User: A tryptophan sits among leucines and isoleucines on a helix of my target, a thioesterase family protein from an Alphaproteobacteria bacterium. How does my 79-residue minibinder meet it?

Target: MSLLGRLLLNLIAAIWRPAVGMMERTSIPIRIWPHDLDLNLHANNGRILTISDVGRLDMAFRAGLMVKCIKRGWKPVVASTTVRYRKSLMPFRRYDLQSRVLTWDEKWVYFEHRFVRKGEVAVVIYVRGGFVGRNGVVPPAKINDLMGLNLEAPEHPEWLRQWQLAENGMREAI

Starting binder: DEPLRLALLVLFKGDPEAAERAERIVLRFKRIIEEHGSDPDEAEDILEDFVARVMAGEESPEEVLDDFERAVEEFERRQ

Predicted complex (target, then binder):
């Protein structure tokens, strides 16, 4: 199923899924189809990253954030992604795509995505992203205010600080 | 529900009759799930099959909608 098909499926299914809080972990079912596969008959690495977008949009819709962002002309963006492929995603199998906000800094939100089947984590994805409006990237503090929340960013794990430093180095090299 | 109708219009490439019929079936499905506290996995499988078949575009909208409606009716009977 194409990315558009997955988005439409989850938008329709959202009518019977529970609403979620902004920090709550979500789970949506993802089936691996033959057209998701690479030449090794495993889910294509790029397709797995694209499927993770569905998880973030599901979170945003079910939290009530996405409607508010659409009204303001704010668009979701991904700044960078890192992935740990522990096990291949196999055709015709259904995985739970679990998604949550891990933390944020002054500019970016950090998301965690897990593809899980039978209690085993096959792929873990971390995404540095957020929303872009007319004046650039929307700070997470503004989203916090928009939602009427007073959330504090969870403590950044050390591996995340190292990733942030690496990202800064790459930006300077470009 | 405006988001639901829009999603179904996009799914059926702007065919308002197919989208309207699909909406009625989906809303019936929602009521069944809510009334019975139904297994979300089974409901998700039925919906996934419906969306996948429409997206493939190899069957008429009427054929896919007939099968979807039948699947929802059978789901109801199992509740």
């Amino acid at each position: 199923m194409s990315l558009l098909g997955r988005l439409l499926l989850n938008l329709i299914a959202a009518i019977w899924r529970p609403a979620v809080g902004m920090m709550e972990r979500t789970s949506i079912p993802i089936r691996i189809w033959p057209h998701d596969l690479d030449l090794n008959l495993h889910a294509n690495n790029g397709r797995i990253l694209t499927i993770s977008d569905v998880g973030r949009l599901d979170m945003a819709f079910r939290a009530g954030l996405m409607v508010k962002c659409i009204k303001r002309g704010w668009k979701p963006v991904v700044a960078s992604t890192t992935v740990r492929y522990r096990k291949s995603l196999m055709p015709f199998r259904r995985y739970d795509l679990q998604s949550r906000v891990l933390t944020w800094d002054e500019k970016w939100v950090y998301f965690e995505h897990r593809f899980v089947r039978k209690g085993e984590v096959a792929v873990v994805i971390y995404v540095r992203g957020g929303f872009v409006g007319r004046n650039g990237v929307v700070p997470p503090a503004k989203i916090n205010d928009l939602m009427g929340l007073n959330l504090e960013a969870p403590e950044h794990p050390e591996w995340l600080r190292q990733w942030q430093l690496a990202e800064n180095g790459m930006r300077e090299a470009i | 529900d405006e988001p639901l109708r829009l999603a179904l219009l996009v799914l059926f490439k702007g065919d308002p009759e197919a989208a309207e019929r699909a909406e009625r079936i989906v809303l019936r499905f929602k009521r069944i799930i809510e009334e019975h506290g139904s297994d979300p996995d089974e409901a998700e499988d039925i919906l996934e099959d419906f969306v996948a078949r429409v997206m493939a575009g190899e069957e008429s909208p009427e054929e896919v909608l007939d099968d979807f409606e039948r699947a929802v009716e059978e789901f109801e009977r199992r509740q």

Reply: Binder helices 1 to 3 lie against the target's L8, L9, I12, I15 and that tryptophan, W16. Acidic residues on helix 3 pair with target R17, R31 and R94. All structures and binding effects here are computed, and none has been tested experimentally. Each mutant is compared with the template, the best design so far.

User: Is F29Y/D41E something I'd regret ordering?

Reply: Not really; predicted binding is about the same. Tyrosine rests against target W16 as phenylalanine does, and glutamate keeps the salt bridge to target R94. Neither conservative change is kept.

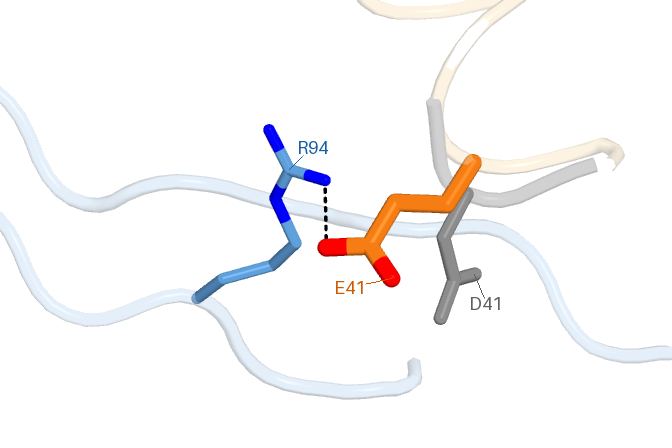
D41E beside target R94, with the old side chain gray, the new one orange and the target's residues blue. Each close-up shows one of several predicted models, with close polar atoms joined by dashes; the text counts only contacts that most of the models share.

User: What's your best estimate of whether F29L/D41M strengthens, weakens or preserves binding?

Reply: Strengthens, by this prediction, and it becomes the template. Leucine still touches target W16. Methionine gives up the salt bridge but lies against both R94 and P29 of the target. That broader nonpolar contact may outweigh the charge pair, though either change could be responsible.

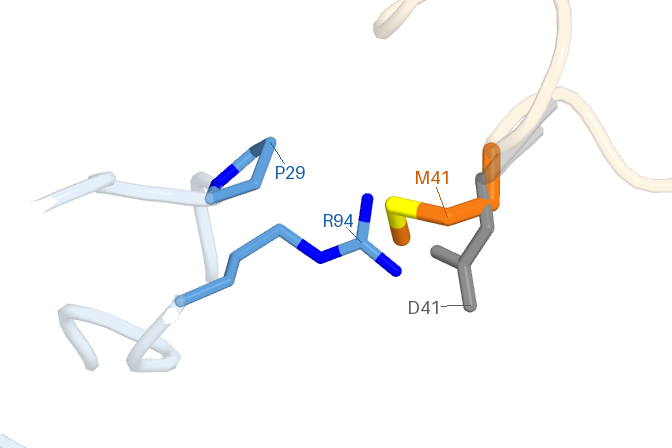
D41M with target P29 and R94.

User: Would P3F/A18H/E42D be a step backward?

Reply: No, more like standing still in the predictions, so the template stays. Phenylalanine on helix 1 reaches target F61, V67 and I70, a hydrophobic patch that proline leaves alone, yet brings no evident gain. Binder positions 18 and 42 make no lasting contact before or after.

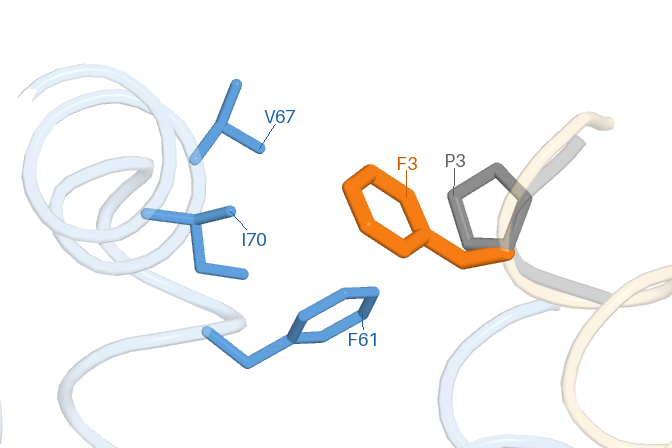
P3F with target F61, V67 and I70.

User: What's the verdict on P3F/F75L?

Reply: Neutral. Modelled binding is essentially unchanged, and neither change is adopted. The new phenylalanine again finds target F61 and V67, while position 75 on binder helix 4 stays off the interface.

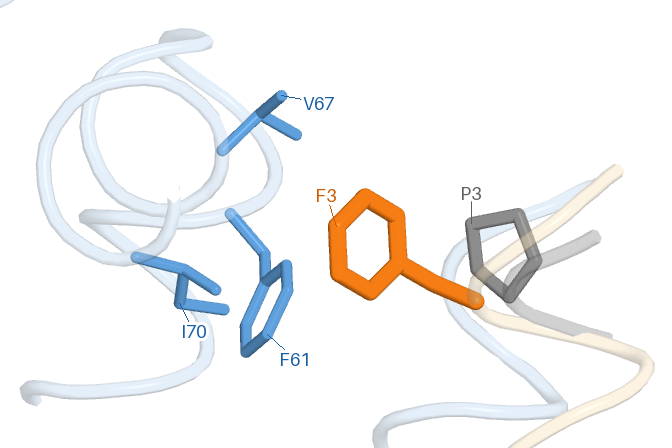
P3F in this mutant, with target F61, V67 and I70.

User: What consequence does L47E/E48S have for binding?

Reply: Predicted binding becomes far weaker. In the template, L47 nestles among target L9, I12, A13 and W16, while E48 pairs with target R31 and hydrogen-bonds to W33. The mutant cannot be placed reliably, so its contacts are unknown. Burying a charge and removing those polar links could both be costly.

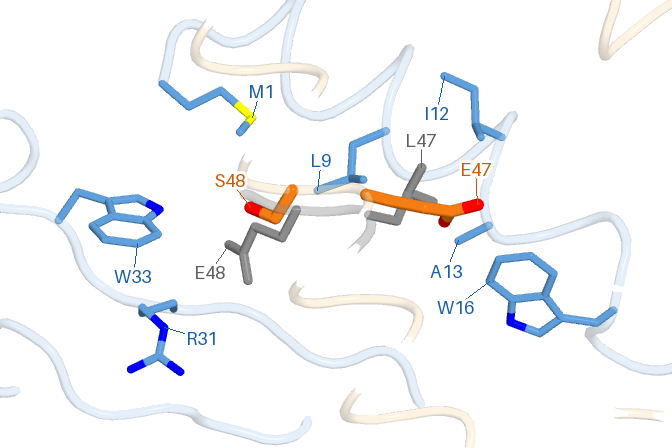
L47E/E48S with target residues including L9, I12, W16, R31 and W33.

User: Would I regret ordering L4Q/A7Q/L47Y?

Reply: Probably; computed binding gets much worse, with no trustworthy bound arrangement. The template's L4 covers target I12 and I15, and its A7 grazes target L8, L11 and I12. Polar glutamines may suit that greasy surface poorly, and tyrosine may crowd the niche of binder L47, but the effects can't be separated.

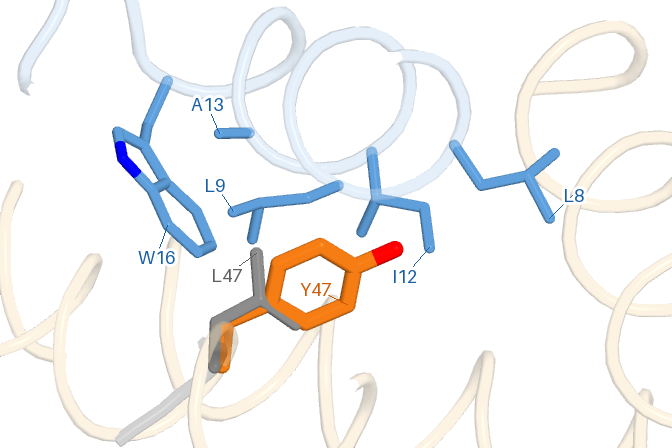
L47Y laid onto the template's pose, with target L8, L9, I12, A13 and W16.

User: Do you estimate that L4Y/A7L/E44D strengthens, weakens or preserves binding?

Reply: Weakens, as modelled. Binder L7 now presses on target L8, L11 and I12, but Y4 loses target I12. The shorter D44 retains its bonds to target W16 and R17 without glutamate's packing against W16 and P29. Binder D45 also loses target R31, and E48 slips off W33. These losses seem to outweigh the added contacts.

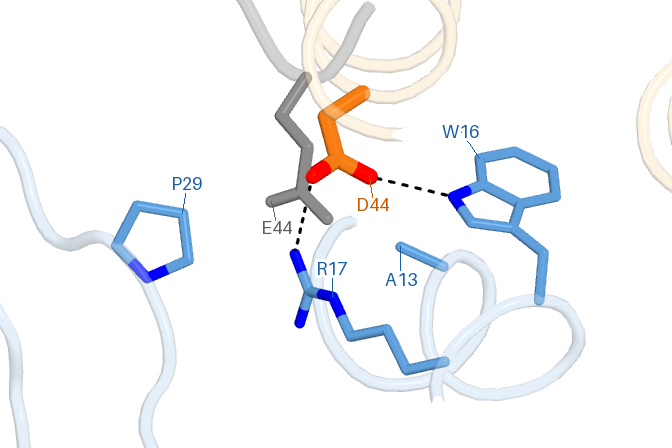
E44D with target A13, W16, R17 and P29.

User: Would L4I/L29V/K30E set this binder back?

Reply: Yes, predicted binding worsens. Binder I4 and V29 keep their predecessors' partners, but E30 touches only target I15, where lysine also covers W16. Less cover for the tryptophan may explain it, although the two β-branched replacements also suit helices less well than leucine.

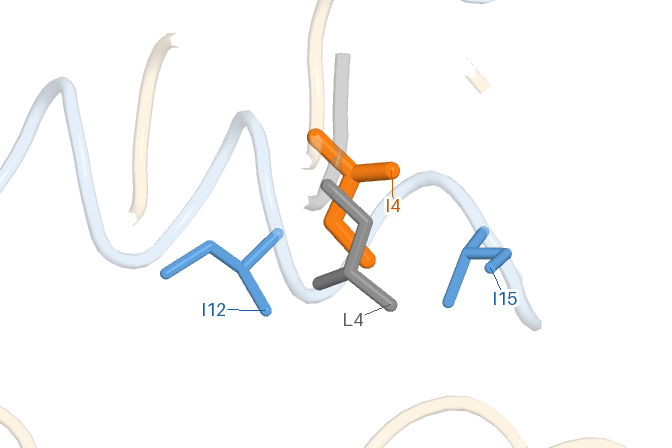
L4I with target I12 and I15.

User: And the verdict on A52V/E63A/R77A?

Reply: Neutral, with expected binding about level. Valine reaches target M1 and W33, where alanine only brushes M1. Both helix 4 changes lie outside the interface. The template still carries just F29L/D41M.

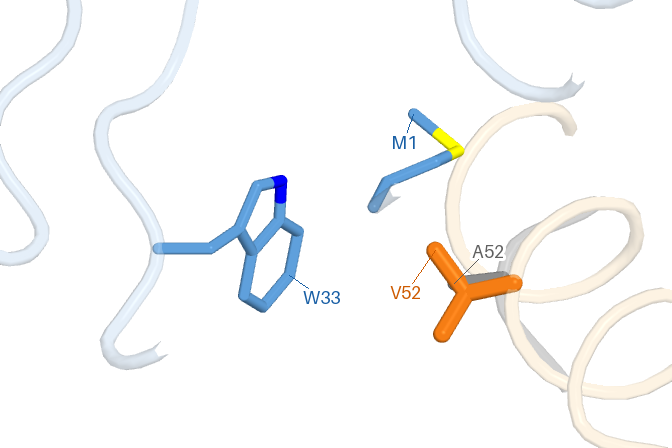
A52V with target M1 and W33.

User: What does L29W/K30F/I33K do to binding?

Reply: It becomes much weaker in the prediction. All three original helix 2 residues lean on target W16. Two bulky rings and a new charge might disrupt that cradle, but the mutant's placement is too uncertain to show how.

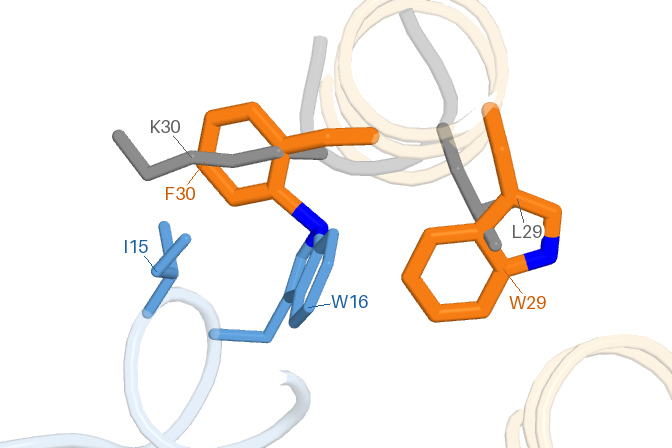
L29W/K30F with target I15 and W16.

User: Is L27M/E44P an order I'd regret?

Reply: Probably; modelled binding gets worse. Binder position 27 only skims target I15 either way. Proline gives up glutamate's contacts with target W16, R17 and P29, and may distort helix 3. Neighbouring contacts shift too: binder P40 gains a backbone hydrogen bond to target W16, while M41 and D45 lose target R94 and R31, respectively.

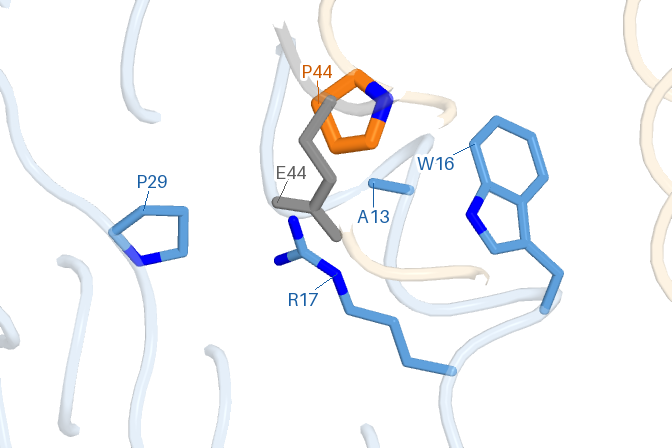
E44P with target A13, W16, R17 and P29.

User: Your best estimate for P3F/E44H/A52V: does it strengthen, weaken or preserve binding?

Reply: Strengthens, by the computed estimate, making this the new template. Histidine trades glutamate's salt bridge to target R17 for a hydrogen bond and lies against target L9 and P29. It leaves target W16, which binder A43 now touches. Binder F3 meets the target's F61 patch, and V52 meets target M1. Those two changes appear in earlier neutral mutants, which hints at histidine or the combination, but no mutant isolates it.

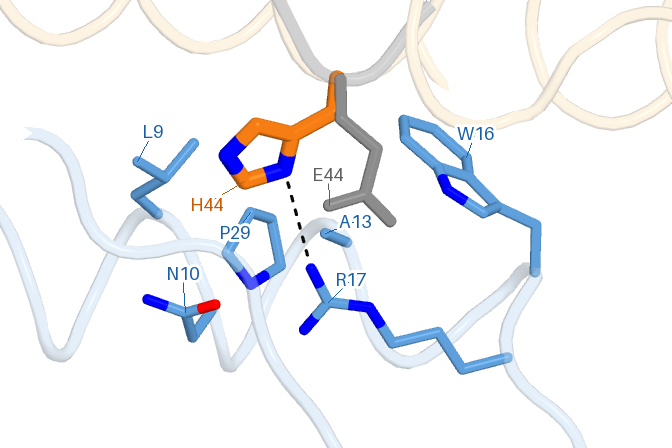
E44H with target residues including L9, W16, R17 and P29.

User: Would F3M/H44Q/F75L be a step backward?

Reply: Yes, binding is predicted to worsen. Methionine touches target F61 but misses V67 and I70. Glutamine holds target R17 and P29 but loses L9, and binder E48 loses its salt bridge to target R31. Binder position 75 still makes no steady contact. The rings may fill their sites better than flexible chains do.

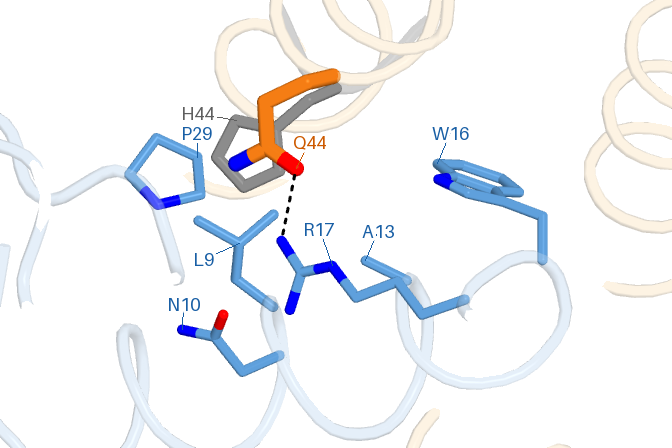
H44Q with target residues including L9, W16, R17 and P29.

User: What's the verdict on P40H/H44E/V52A?

Reply: Unfavourable, with weaker predicted binding. Binder H40 settles against target W16, and E44 restores its bonds to target W16 and R17. However, binder position 44 leaves target L9, A43 leaves W16, and A52 scarcely reaches target M1. This suggests that H44, V52 or both help the template, though P40H could carry its own cost.

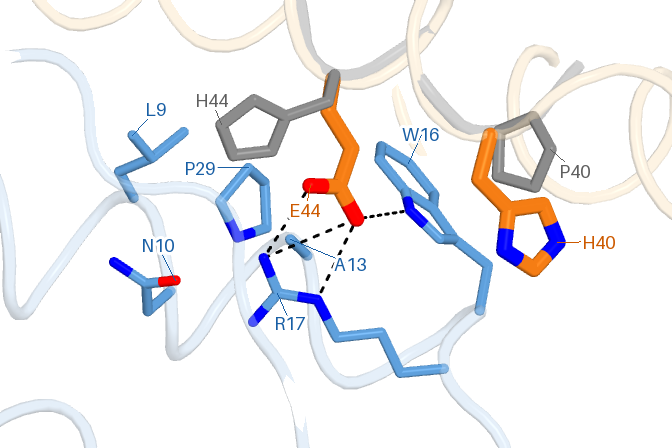
P40H/H44E with target residues including L9, W16, R17 and P29.

User: What consequence does A7S/V10I have?

Reply: Hardly any; computed binding is about the same, and the template stays. Serine sits against target I12, which alanine only grazes, and isoleucine takes over valine's contact with target L8.

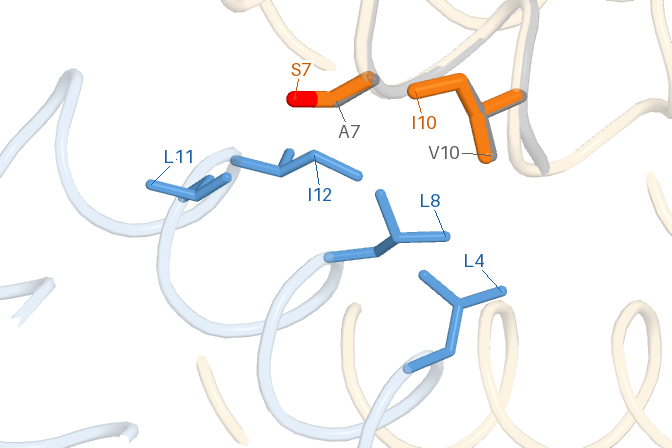
A7S/V10I with target L4, L8, L11 and I12.

User: Binding-wise, would I regret L9D/M41E/H44M?

Reply: Probably; expected binding gets worse. Binder E41 forms a salt bridge with target R94 but gives up methionine's packing there and on P29. M44 touches target L9, A13 and P29 without histidine's hydrogen bond to R17. Either loss could matter. Binder position 9 stays off the interface, though aspartate might destabilize helix 1.

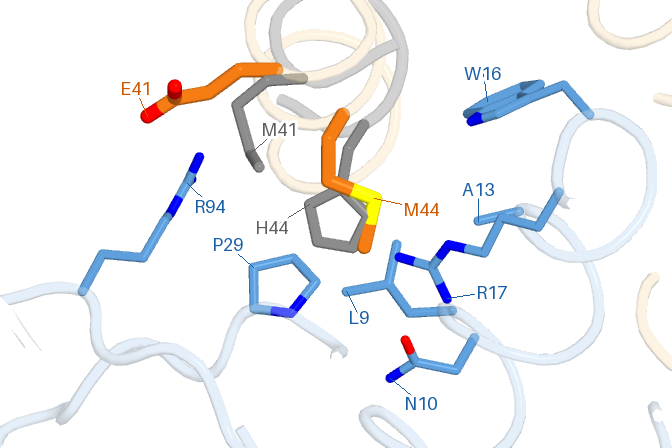
M41E/H44M with target residues including L9, A13, R17, P29 and R94.

User: Which design comes out best?

Reply: The one carrying P3F/F29L/D41M/E44H/A52V. It is predicted to bind far better than the start, with a confidently modelled interface.

Final binder: DEFLRLALLVLFKGDPEAAERAERIVLRLKRIIEEHGSDPMEAHDILEDFVVRVMAGEESPEEVLDDFERAVEEFERRQ

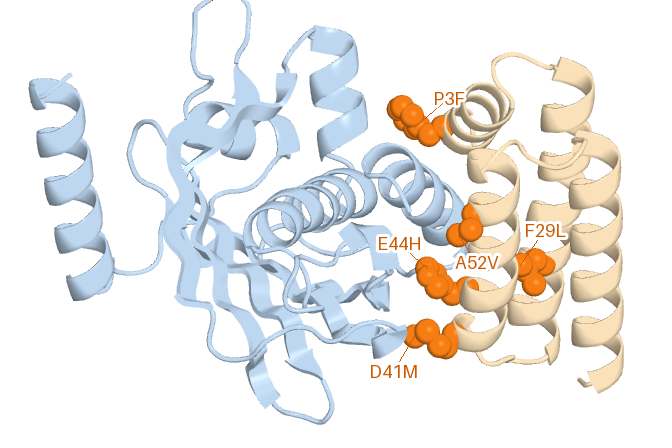
The final complex, with the target pale blue, the binder pale orange and side chains that differ from the start as orange spheres.

User: So what does this target want from a binder?

Reply: The predictions favour hydrophobic cover along the target helix bearing L8, L9, I12, I15 and W16. Binder L47 sits centrally, supported by aliphatic L4, L8, V10, L11, V26, V51 and M55, while binder L29, K30, I33 and A43 surround the tryptophan.

Near target P29, they favour methionine at binder position 41 and histidine at 44, which combines packing with a hydrogen bond to target R17. Binder acids D45 and E48 remain paired with target R94 and R31. Binder F3 and V52 add nonpolar contacts, with no demonstrated benefit alone.

The predictions disfavour mutants that put charge or a large ring at binder position 47, crowd or uncover target W16, or place proline at binder position 44. Since the changes come in groups, these position-by-position preferences remain inferences.